# Minibinder Substitutions Against a HigA Family Antidote Protein

An aspartate sits among leucine, isoleucine and phenylalanine side chains, a charge within an oily patch. This site belongs to the target, a HigA family addiction module antidote protein from an unclassified Bradyrhizobium, which a 69-residue minibinder faces with two helices. All structures and binding outcomes here are computed, not measured.

Target sequence: MPTVSISNSITEGRSAPHPGMTMAKEYKAGPIRRKPTHPGAIVKRDVEALGLSVNQVALAIGVTRAALGNVVSEKSAVSPDMALRLAAYFRTEANLLLDMQRDYDVWTAREKIKGELDKIEPVEWDRDEVKG

Starting binder: MLSAEVKKRILYYIQWALSVIEMILERAKKSGDDSEEAEEKVKKQIAQVLKDLVDEIEEYIEYKKQLSQ

The two are predicted to dock like this:
């Protein structure tokens, strides 16, 4: 008898995603030519649209000019702390910047380790001679 | 073709842009400057935010299409 799993028994295996070609395609060295936009670009554009300076915004959100400057020049990631401060300043949620940073980081990492990813064999899954 | 994830990100872009536009309008009101030059500046600021919003959404959608290829 298989071991009872509280969480995994809910998926029932039937609806579990097949370890499918779709997921494997995302890790192949594919022709992803366009890098996702760094969230610093959004911040830079909006600071400029408001007619503000990086220094004014940095003071307002309690960070150094250098820290915010590095973000808007895309030299530094938007940390959760920085995302929260910027979202509060712009009266919105941090989710956009955090989601954008995640996409940028994943793309950057994929480009860096592309060759190593191609060497990773997916966990063995059922084949025709086992069962579907 | 738009997944729930893509729809959510588009809504985040829109919400962020709306907040910026609200701030542009509030700053213009606080300035008290109702000259034609001030009105034109506000129009240009809002137009640029909207143009950037469209560009960012288009770039995001294209990026997600390439991931699924």
């Amino acid at each position: 008898m298989p071991t009872v799993s509280i969480s995994n028994s809910i998926t029932e295996g039937r609806s579990a995603p097949h370890p499918g070609m779709t997921m494997a395609k995302e890790y192949k060295a594919g022709p992803i030519r366009r890098k996702p936009t760094h969230p610093g670009a959004i911040v830079k554009r909006d600071v400029e649209a408001l007619g503000l300076s990086v220094n004014q915004v940095a003071l307002a959100i309690g960070v150094t000019r250098a820290a915010l400057g590095n973000v808007v020049s895309e030299k530094s990631a938007v940390s959760p702390d920085m995302a929260l401060r910027l979202a509060a300043y712009f009266r919105t949620e941090a989710n956009l910047l955090l989601d954008m940073q995640r996409d940028y980081d994943v793309w950057t990492a994929r480009e860096k380790i592309k060759g190593e990813l191609d060497k990773i064999e997916p966990v063995e899954w059922d084949r025709d001679e086992v069962k579907g | 073709m738009l997944s729930a994830e893509v729809k959510k990100r588009i809504l985040y872009y829109i919400q962020w842009a709306l907040s910026v536009i609200e701030m542009i309008l509030e700053r213009a009101k606080k300035s008290g400057d109702d000259s034609e030059e001030a009105e034109e500046k506000v129009k240009k600021q809002i137009a640029q935010v909207l143009k950037d919003l469209v560009d960012e959404i288009e770039e995001y959608i294209e990026y997600k299409k390439q991931l699924s290829q």

Substitutions always refer to the binder. Each variant is made from, and compared with, the baseline: the best design so far, initially the starting binder.

## Variant 1

Q: In which direction do E26N, D52L and Y63E push binding?

A: Downward, by prediction. Neutral Asn26 cannot keep the binder's salt bridge to target Arg91. In helix 2, Glu63 only grazes the target, whereas the tyrosine ring rests against target Pro36 and Asp103. Binder position 52 meets target Arg45 either way, so the other two substitutions are the likelier costs.

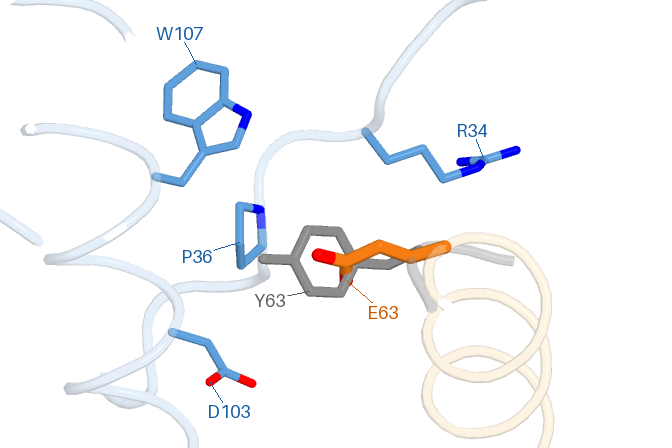
Y63E near target Arg34, Pro36, Asp103 and Trp107, with the old side chain gray, the new one orange and target residues blue. Only one of the repeated predictions is pictured each time, with dashes for its possible hydrogen bonds; the description keeps to bonds found in a majority of the models.

## Variant 2

Q: Do Y12W, Y13F and V20L do anything to binding at all?

A: Yes, they are predicted to weaken it greatly. All three lie in helix 1. Binder Trp12 loses the tyrosine's hydrogen bond to target Asn95, and binder Phe13 keeps target Met100 but leaves Leu96. Binder Leu20 trades target Leu50 and Phe90 for Ala49, suggesting that an oily side chain also needs a suitable shape.

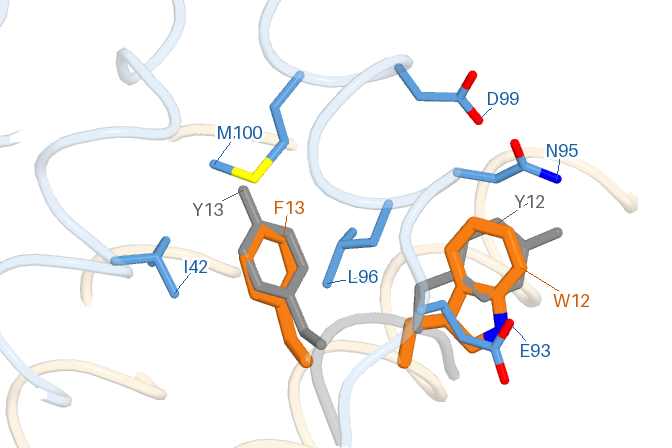
Y12W and Y13F near target Asn95, Leu96, Asp99 and Met100.

## Variant 3

Q: Could E5Q and Q66E weaken the interaction with the target?

A: Unlikely; it is expected to stay similar, and the baseline stands. Binder position 5 gives up its salt bridge to target Arg102. Binder Glu66 keeps a hydrogen bond to the backbone of target Arg34 and adds contact with Arg33, while binder Arg9 gains a salt bridge to target Asp99. The lost bridge may be dispensable, or the gains may offset it.

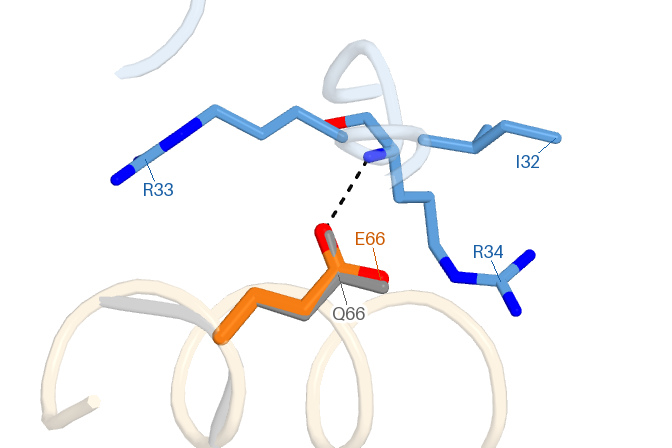
Q66E near target Ile32, Arg33 and Arg34, with the old binder laid onto the new pose.

## Variant 4

Q: Do W16H, I24L and Q66E improve or worsen binding to the target?

A: They worsen it in the model. Binder Trp16 fills a hydrophobic pocket and hydrogen-bonds to target Asp46. The smaller histidine keeps that bond but loses target Ala87, Phe90 and Leu97. Binder Leu24 still meets target Leu50, and binder Glu66 gains a salt bridge to target Arg34. Reduced packing may matter, but no substitution is isolated.

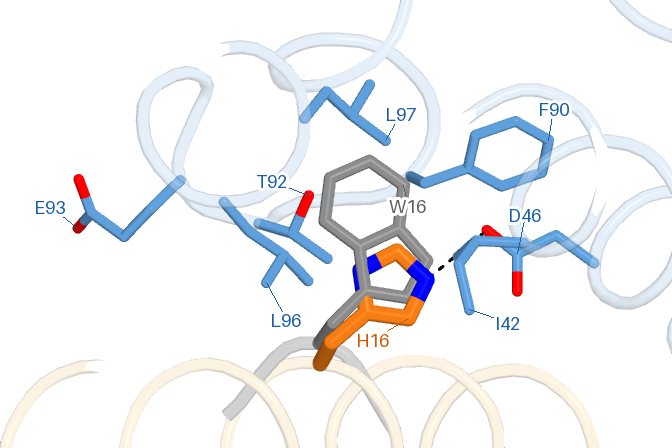
W16H among target Ile42, Asp46, Phe90, Thr92, Leu96 and Leu97.

## Variant 5

Q: Is binding lower or higher after W16F, E39V and Q66E?

A: Much lower, as computed. Binder Phe16 retains most of the pocket contacts but has no ring NH to donate to target Asp46. Covering a carboxylate without giving it a partner is usually costly, and plausibly is here. Binder position 39 has no steady target contact before or after, and binder Glu66 now only brushes target Arg33 and Arg34.

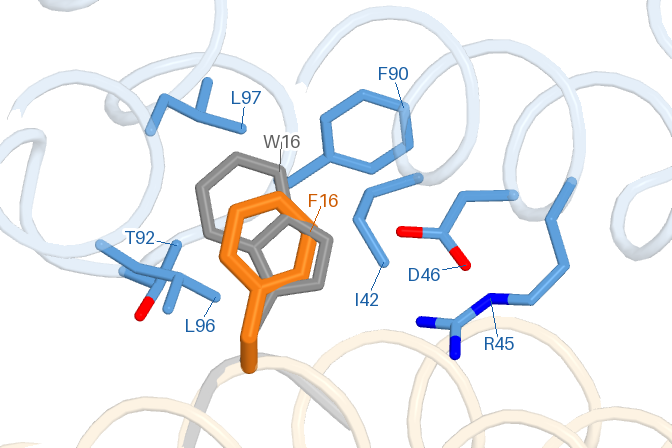
W16F among target Ile42, Asp46, Phe90, Thr92 and Leu96.

## Variant 6

Q: In which direction do R9N and Q66W push binding?

A: Sharply downward, the model predicts. Binder Arg9, in helix 1, forms a salt bridge with target Asp103 and a hydrogen bond to the backbone of target Asp99. The short, neutral asparagine bonds to Asp99 but loses the bridge. Near the end of helix 2, binder Trp66 abandons the glutamine's hold on target Arg34.

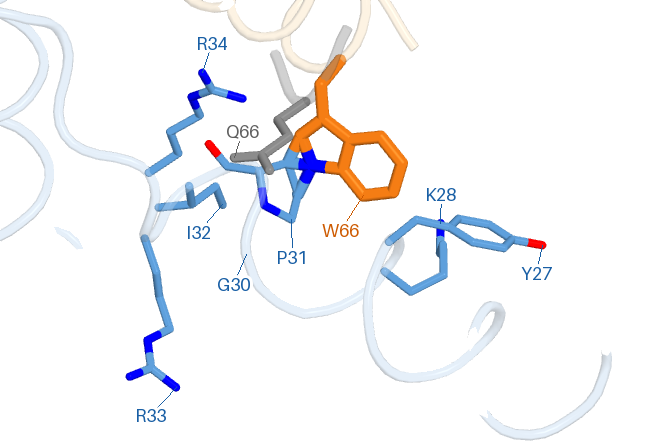
Q66W near target Ile32, Arg33 and Arg34.

## Variant 7

Q: Do R9P and D52N do anything to binding at all?

A: Yes, they weaken predicted binding. Binder Pro9 keeps none of the arginine's contacts, and proline, lacking a backbone NH, tends to disturb helices. Binder Asn52 lies against target Arg45 just as the aspartate does, so position 9 is the more probable cause.

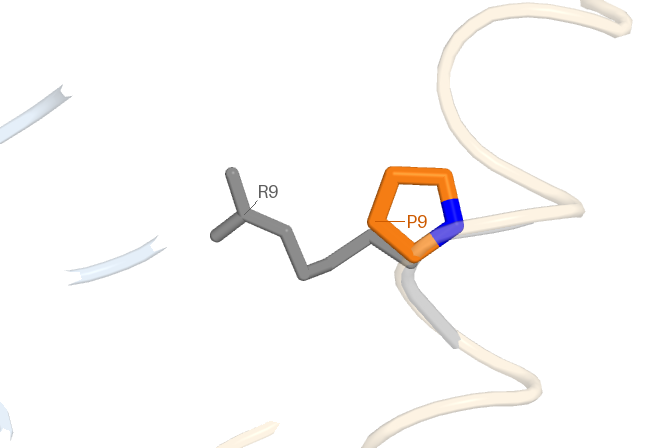
R9P, with the old binder laid onto the new pose and no target residue close enough to draw.

## Variant 8

Q: Could E5G and I24T weaken the interaction with the target?

A: Yes, a large loss is predicted. Binder Thr24, smaller and more polar than isoleucine, only skims the target Leu50 that isoleucine leans on. Binder Gly5 loses the bridge to target Arg102, but so does the glutamine of variant 3 without net harm. Poorer packing at 24, or glycine loosening helix 1, is a better guess.

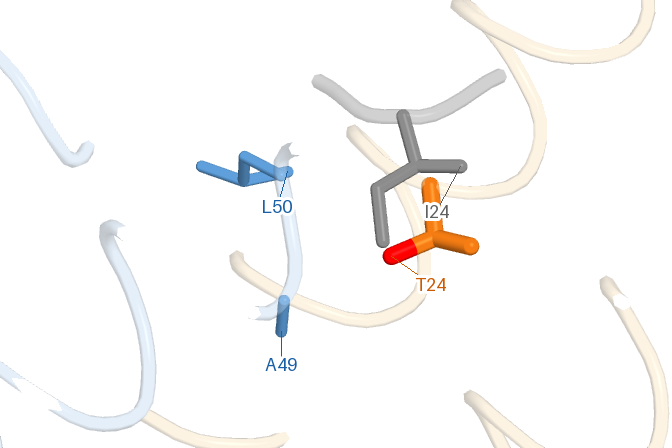
I24T beside target Ala49 and Leu50.

## Variant 9

Q: Do Y60L, Q66F and L67M improve or worsen binding to the target?

A: They are expected to worsen it considerably. Binder Phe66 touches target Arg33 but cannot make the glutamine's hydrogen bond to the Arg34 backbone. Binder positions 60 and 67 have little target contact to lose. Farther away, binder Arg9 loses its bond to the target Asp99 backbone, so the effect may extend beyond the helix end.

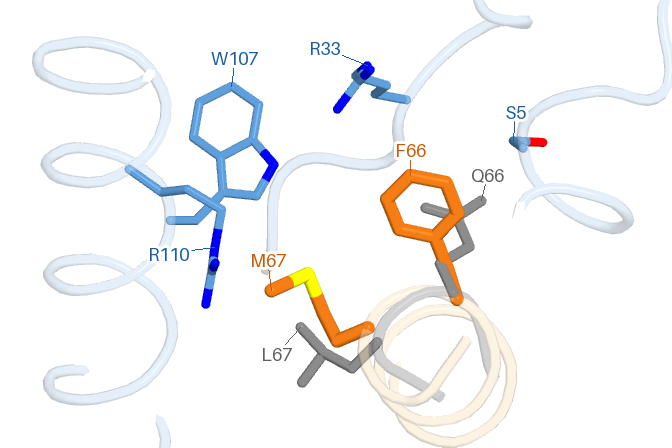
Q66F and L67M near target Arg33, Trp107 and Arg110, with the old binder laid onto the new pose.

## Variant 10

Q: Is binding lower or higher after R9D and R27L?

A: Far lower, by prediction. Binder Asp9 reverses the charge, losing the bridge to target Asp103 and placing a carboxylate near target Asp99, where repulsion is likely. Binder Lys64 picks up a bridge to Asp103, apparently without compensating. Binder position 27 only grazes target Leu50 in either form.

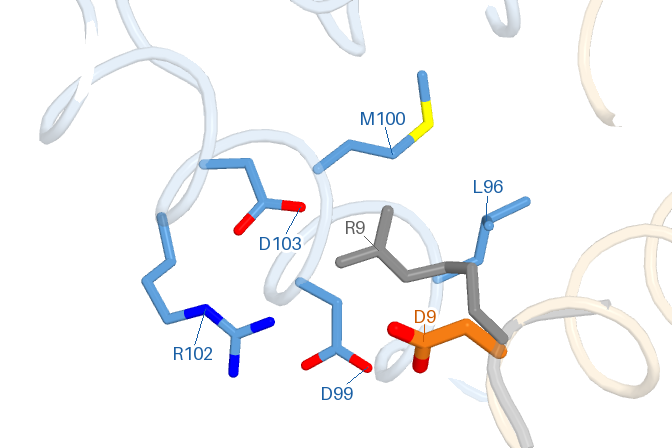
R9D near target Asp99, Arg102 and Asp103.

## Variant 11

Q: In which direction do Y12Q and E59L push binding?

A: Upward in the model, and both substitutions enter the baseline. Binder Gln12 stays against target Leu96 and hydrogen-bonds to Asp99 in place of Asn95; its amide suits an acidic partner. Binder Leu59 exchanges a hydrogen bond to target Thr37 for packing against Arg34. Binder Glu56 and Gln66 also gain contacts along that target loop. Either substitution, or both, could be responsible.

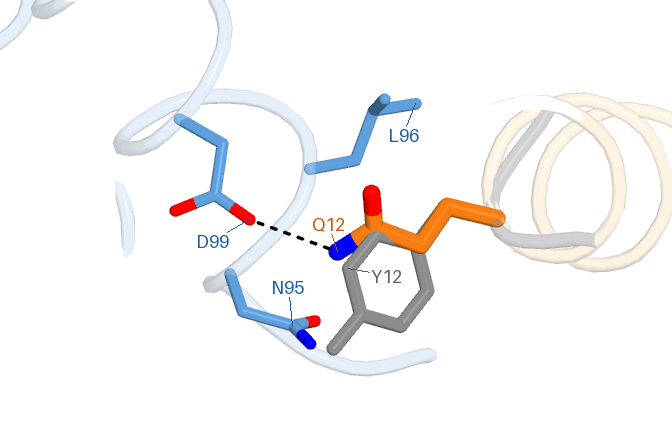
Y12Q near target Asn95, Leu96 and Asp99, with the old binder laid onto the new pose.

## Variant 12

Q: Do R9Y and Q12M do anything to binding at all?

A: Yes, they markedly weaken computed binding. Binder Tyr9 and Met12 both rest on target Leu96, but the bridge to target Asp103 and the hydrogen bonds to Asp99 disappear. Nonpolar contact seems a poor replacement for polar partners along this acidic stretch.

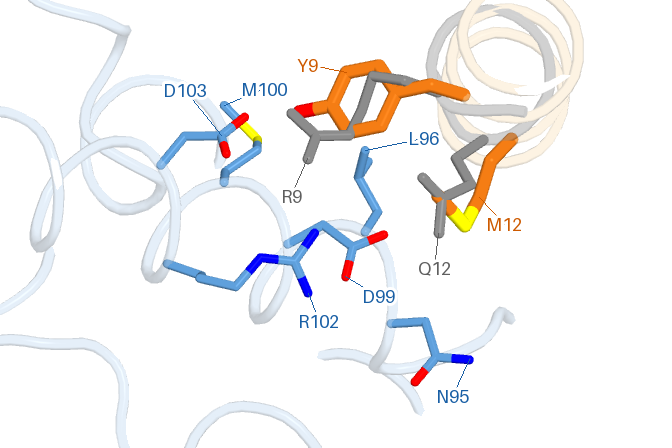
R9Y and Q12M near target Asn95, Leu96, Asp99 and Asp103.

## Variant 13

Q: Could R9Q, W16F and L59A weaken the interaction with the target?

A: Yes, the model suggests they weaken it severely. Binder Gln9 loses the bridge to target Asp103, binder Phe16 again offers target Asp46 no hydrogen bond, and binder Ala59 no longer rests on target Arg34. Each removes an interaction, so the loss cannot be assigned to one.

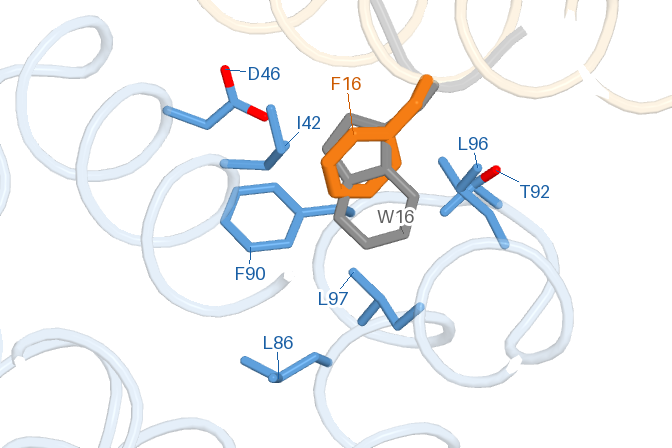
W16F among target Ile42, Asp46, Phe90, Thr92 and Leu96.

## Variant 14

Q: Do Q12P and L59F improve or worsen binding to the target?

A: They worsen predicted binding by a wide margin. Binder Pro12 keeps target Leu96 but loses the hydrogen bond to Asp99, and may distort helix 1. Binder Phe59 adds target Pro36 to its Arg34 contact, yet binder Arg9 and Gln66 both lose hydrogen bonds to the target backbone.

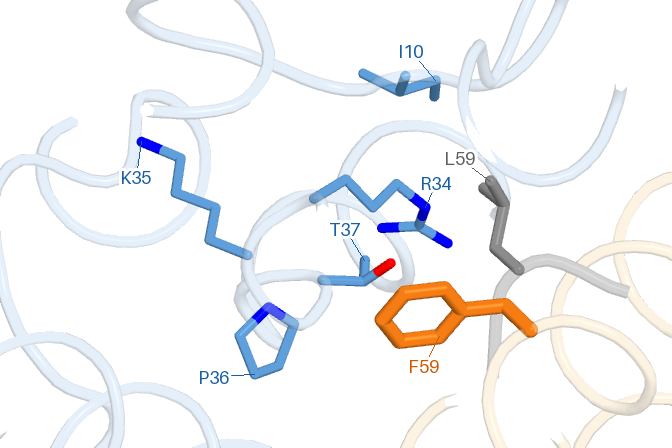
L59F near target Arg34, Lys35, Pro36 and Thr37.

## Variant 15

Q: Is binding lower or higher after W16H, Q45R and K65R?

A: Higher, as modelled, and all three join the baseline. Binder His16 keeps the hydrogen bond to target Asp46 while covering less of the pocket. Binder Arg45 loses the glutamine's bond to the target Ala49 backbone, and binder position 65 makes no steady contact either way. The contacts do not explain the gain. W16H also appears in the weaker variant 4, so the accompanying residues evidently matter.

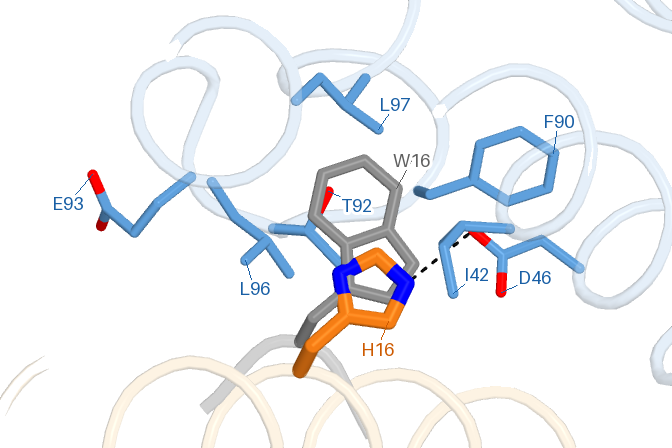
W16H among target Ile42, Asp46, Phe90, Thr92 and Leu96.

## Variant 16

Q: In which direction do R9K and R45E push binding?

A: Steeply downward by prediction, though the modelled pose is too uncertain to read contacts from. Binder Lys9 keeps a positive charge but lacks the arginine's broad guanidinium group, which pairs with target Asp103. Binder Glu45 reverses a charge close to target Leu50. Which matters more is unresolved.

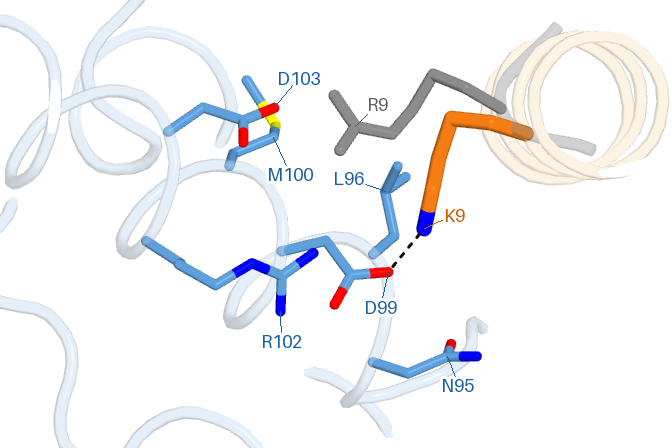
R9K near target Asp99, Arg102 and Asp103.

## Variant 17

Q: Do V20I and E39K do anything to binding at all?

A: Yes, they are predicted to strengthen it, and both carry into the baseline. Beside His16, binder Val20 only brushes the target. Isoleucine, one carbon larger, settles against target Asp46 and Phe90, perhaps filling room left by the tryptophan. Binder Lys39 has no steady target contact, but an indirect effect of its charge remains possible.

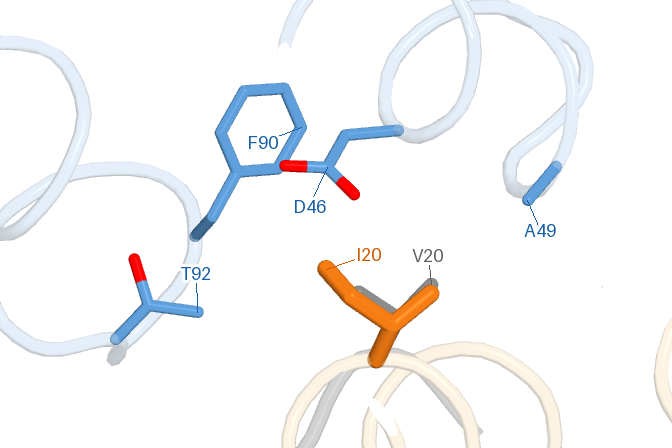
V20I near target Asp46, Ala49, Phe90 and Thr92.

## Variant 18

Q: Could I20V and I24W weaken the interaction with the target?

A: Yes, expected binding falls substantially. Returning to valine undoes the binder's close fit against target Asp46 and Phe90. Binder Trp24 spans target Ala49 and Leu50, but its bulk may shift the helix, as binder Gln12 loses its hydrogen bond to target Asp99.

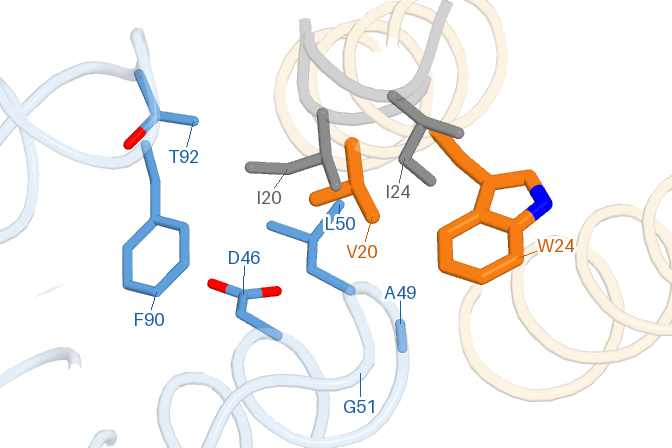
I20V and I24W near target Asp46, Ala49, Leu50 and Phe90.

## The resulting design

Variant 17 is the best overall, carrying Y12Q, W16H, V20I, E39K, Q45R, E59L and K65R. Its predicted binding is far better than that of the starting binder, and its interface is modelled with confidence.

Final binder: MLSAEVKKRILQYIQHALSIIEMILERAKKSGDDSEEAKEKVKKRIAQVLKDLVDEIELYIEYKRQLSQ

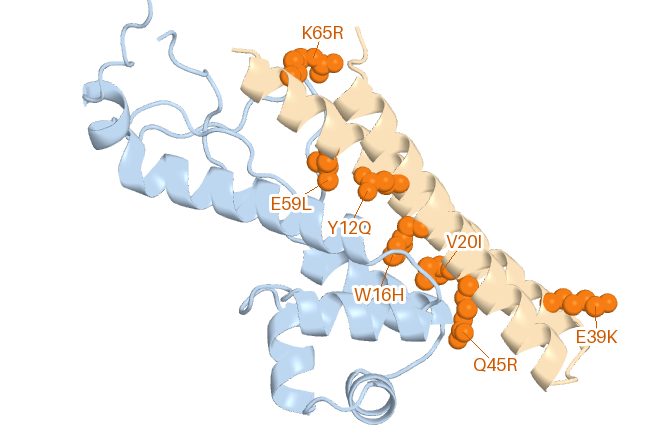
The final complex, with the target pale blue, the binder pale orange and side chains that differ from the start as orange spheres.

## What this target wants

Because substitutions come in groups, these preferences are inferences. At the center, the predictions favor a ring at binder position 16 that can hydrogen-bond to target Asp46: tryptophan or, with suitable companions, histidine. Alongside histidine they favor isoleucine at 20, reaching target Phe90. Binder Met23 and Ile24 cover target Leu50, and binder Tyr13 covers target Leu96 and Met100.

Along the acidic stretch, the predictions favor binder Arg9 for target Asp103 and binder Gln12 for target Asp99. Every variant that replaces Arg9 fares worse, even with lysine.

Around the rim, the favored design pairs binder Glu26 with target Arg91 and binder Glu56 with target Arg45. It also sets binder Tyr63 against target Pro36 and bonds binder Gln66 to the target Arg34 backbone.

The predictions argue against phenylalanine at binder position 16, aromatic rings at 66, replacing Ile24, a negative charge at 9, and proline or glycine in helix 1.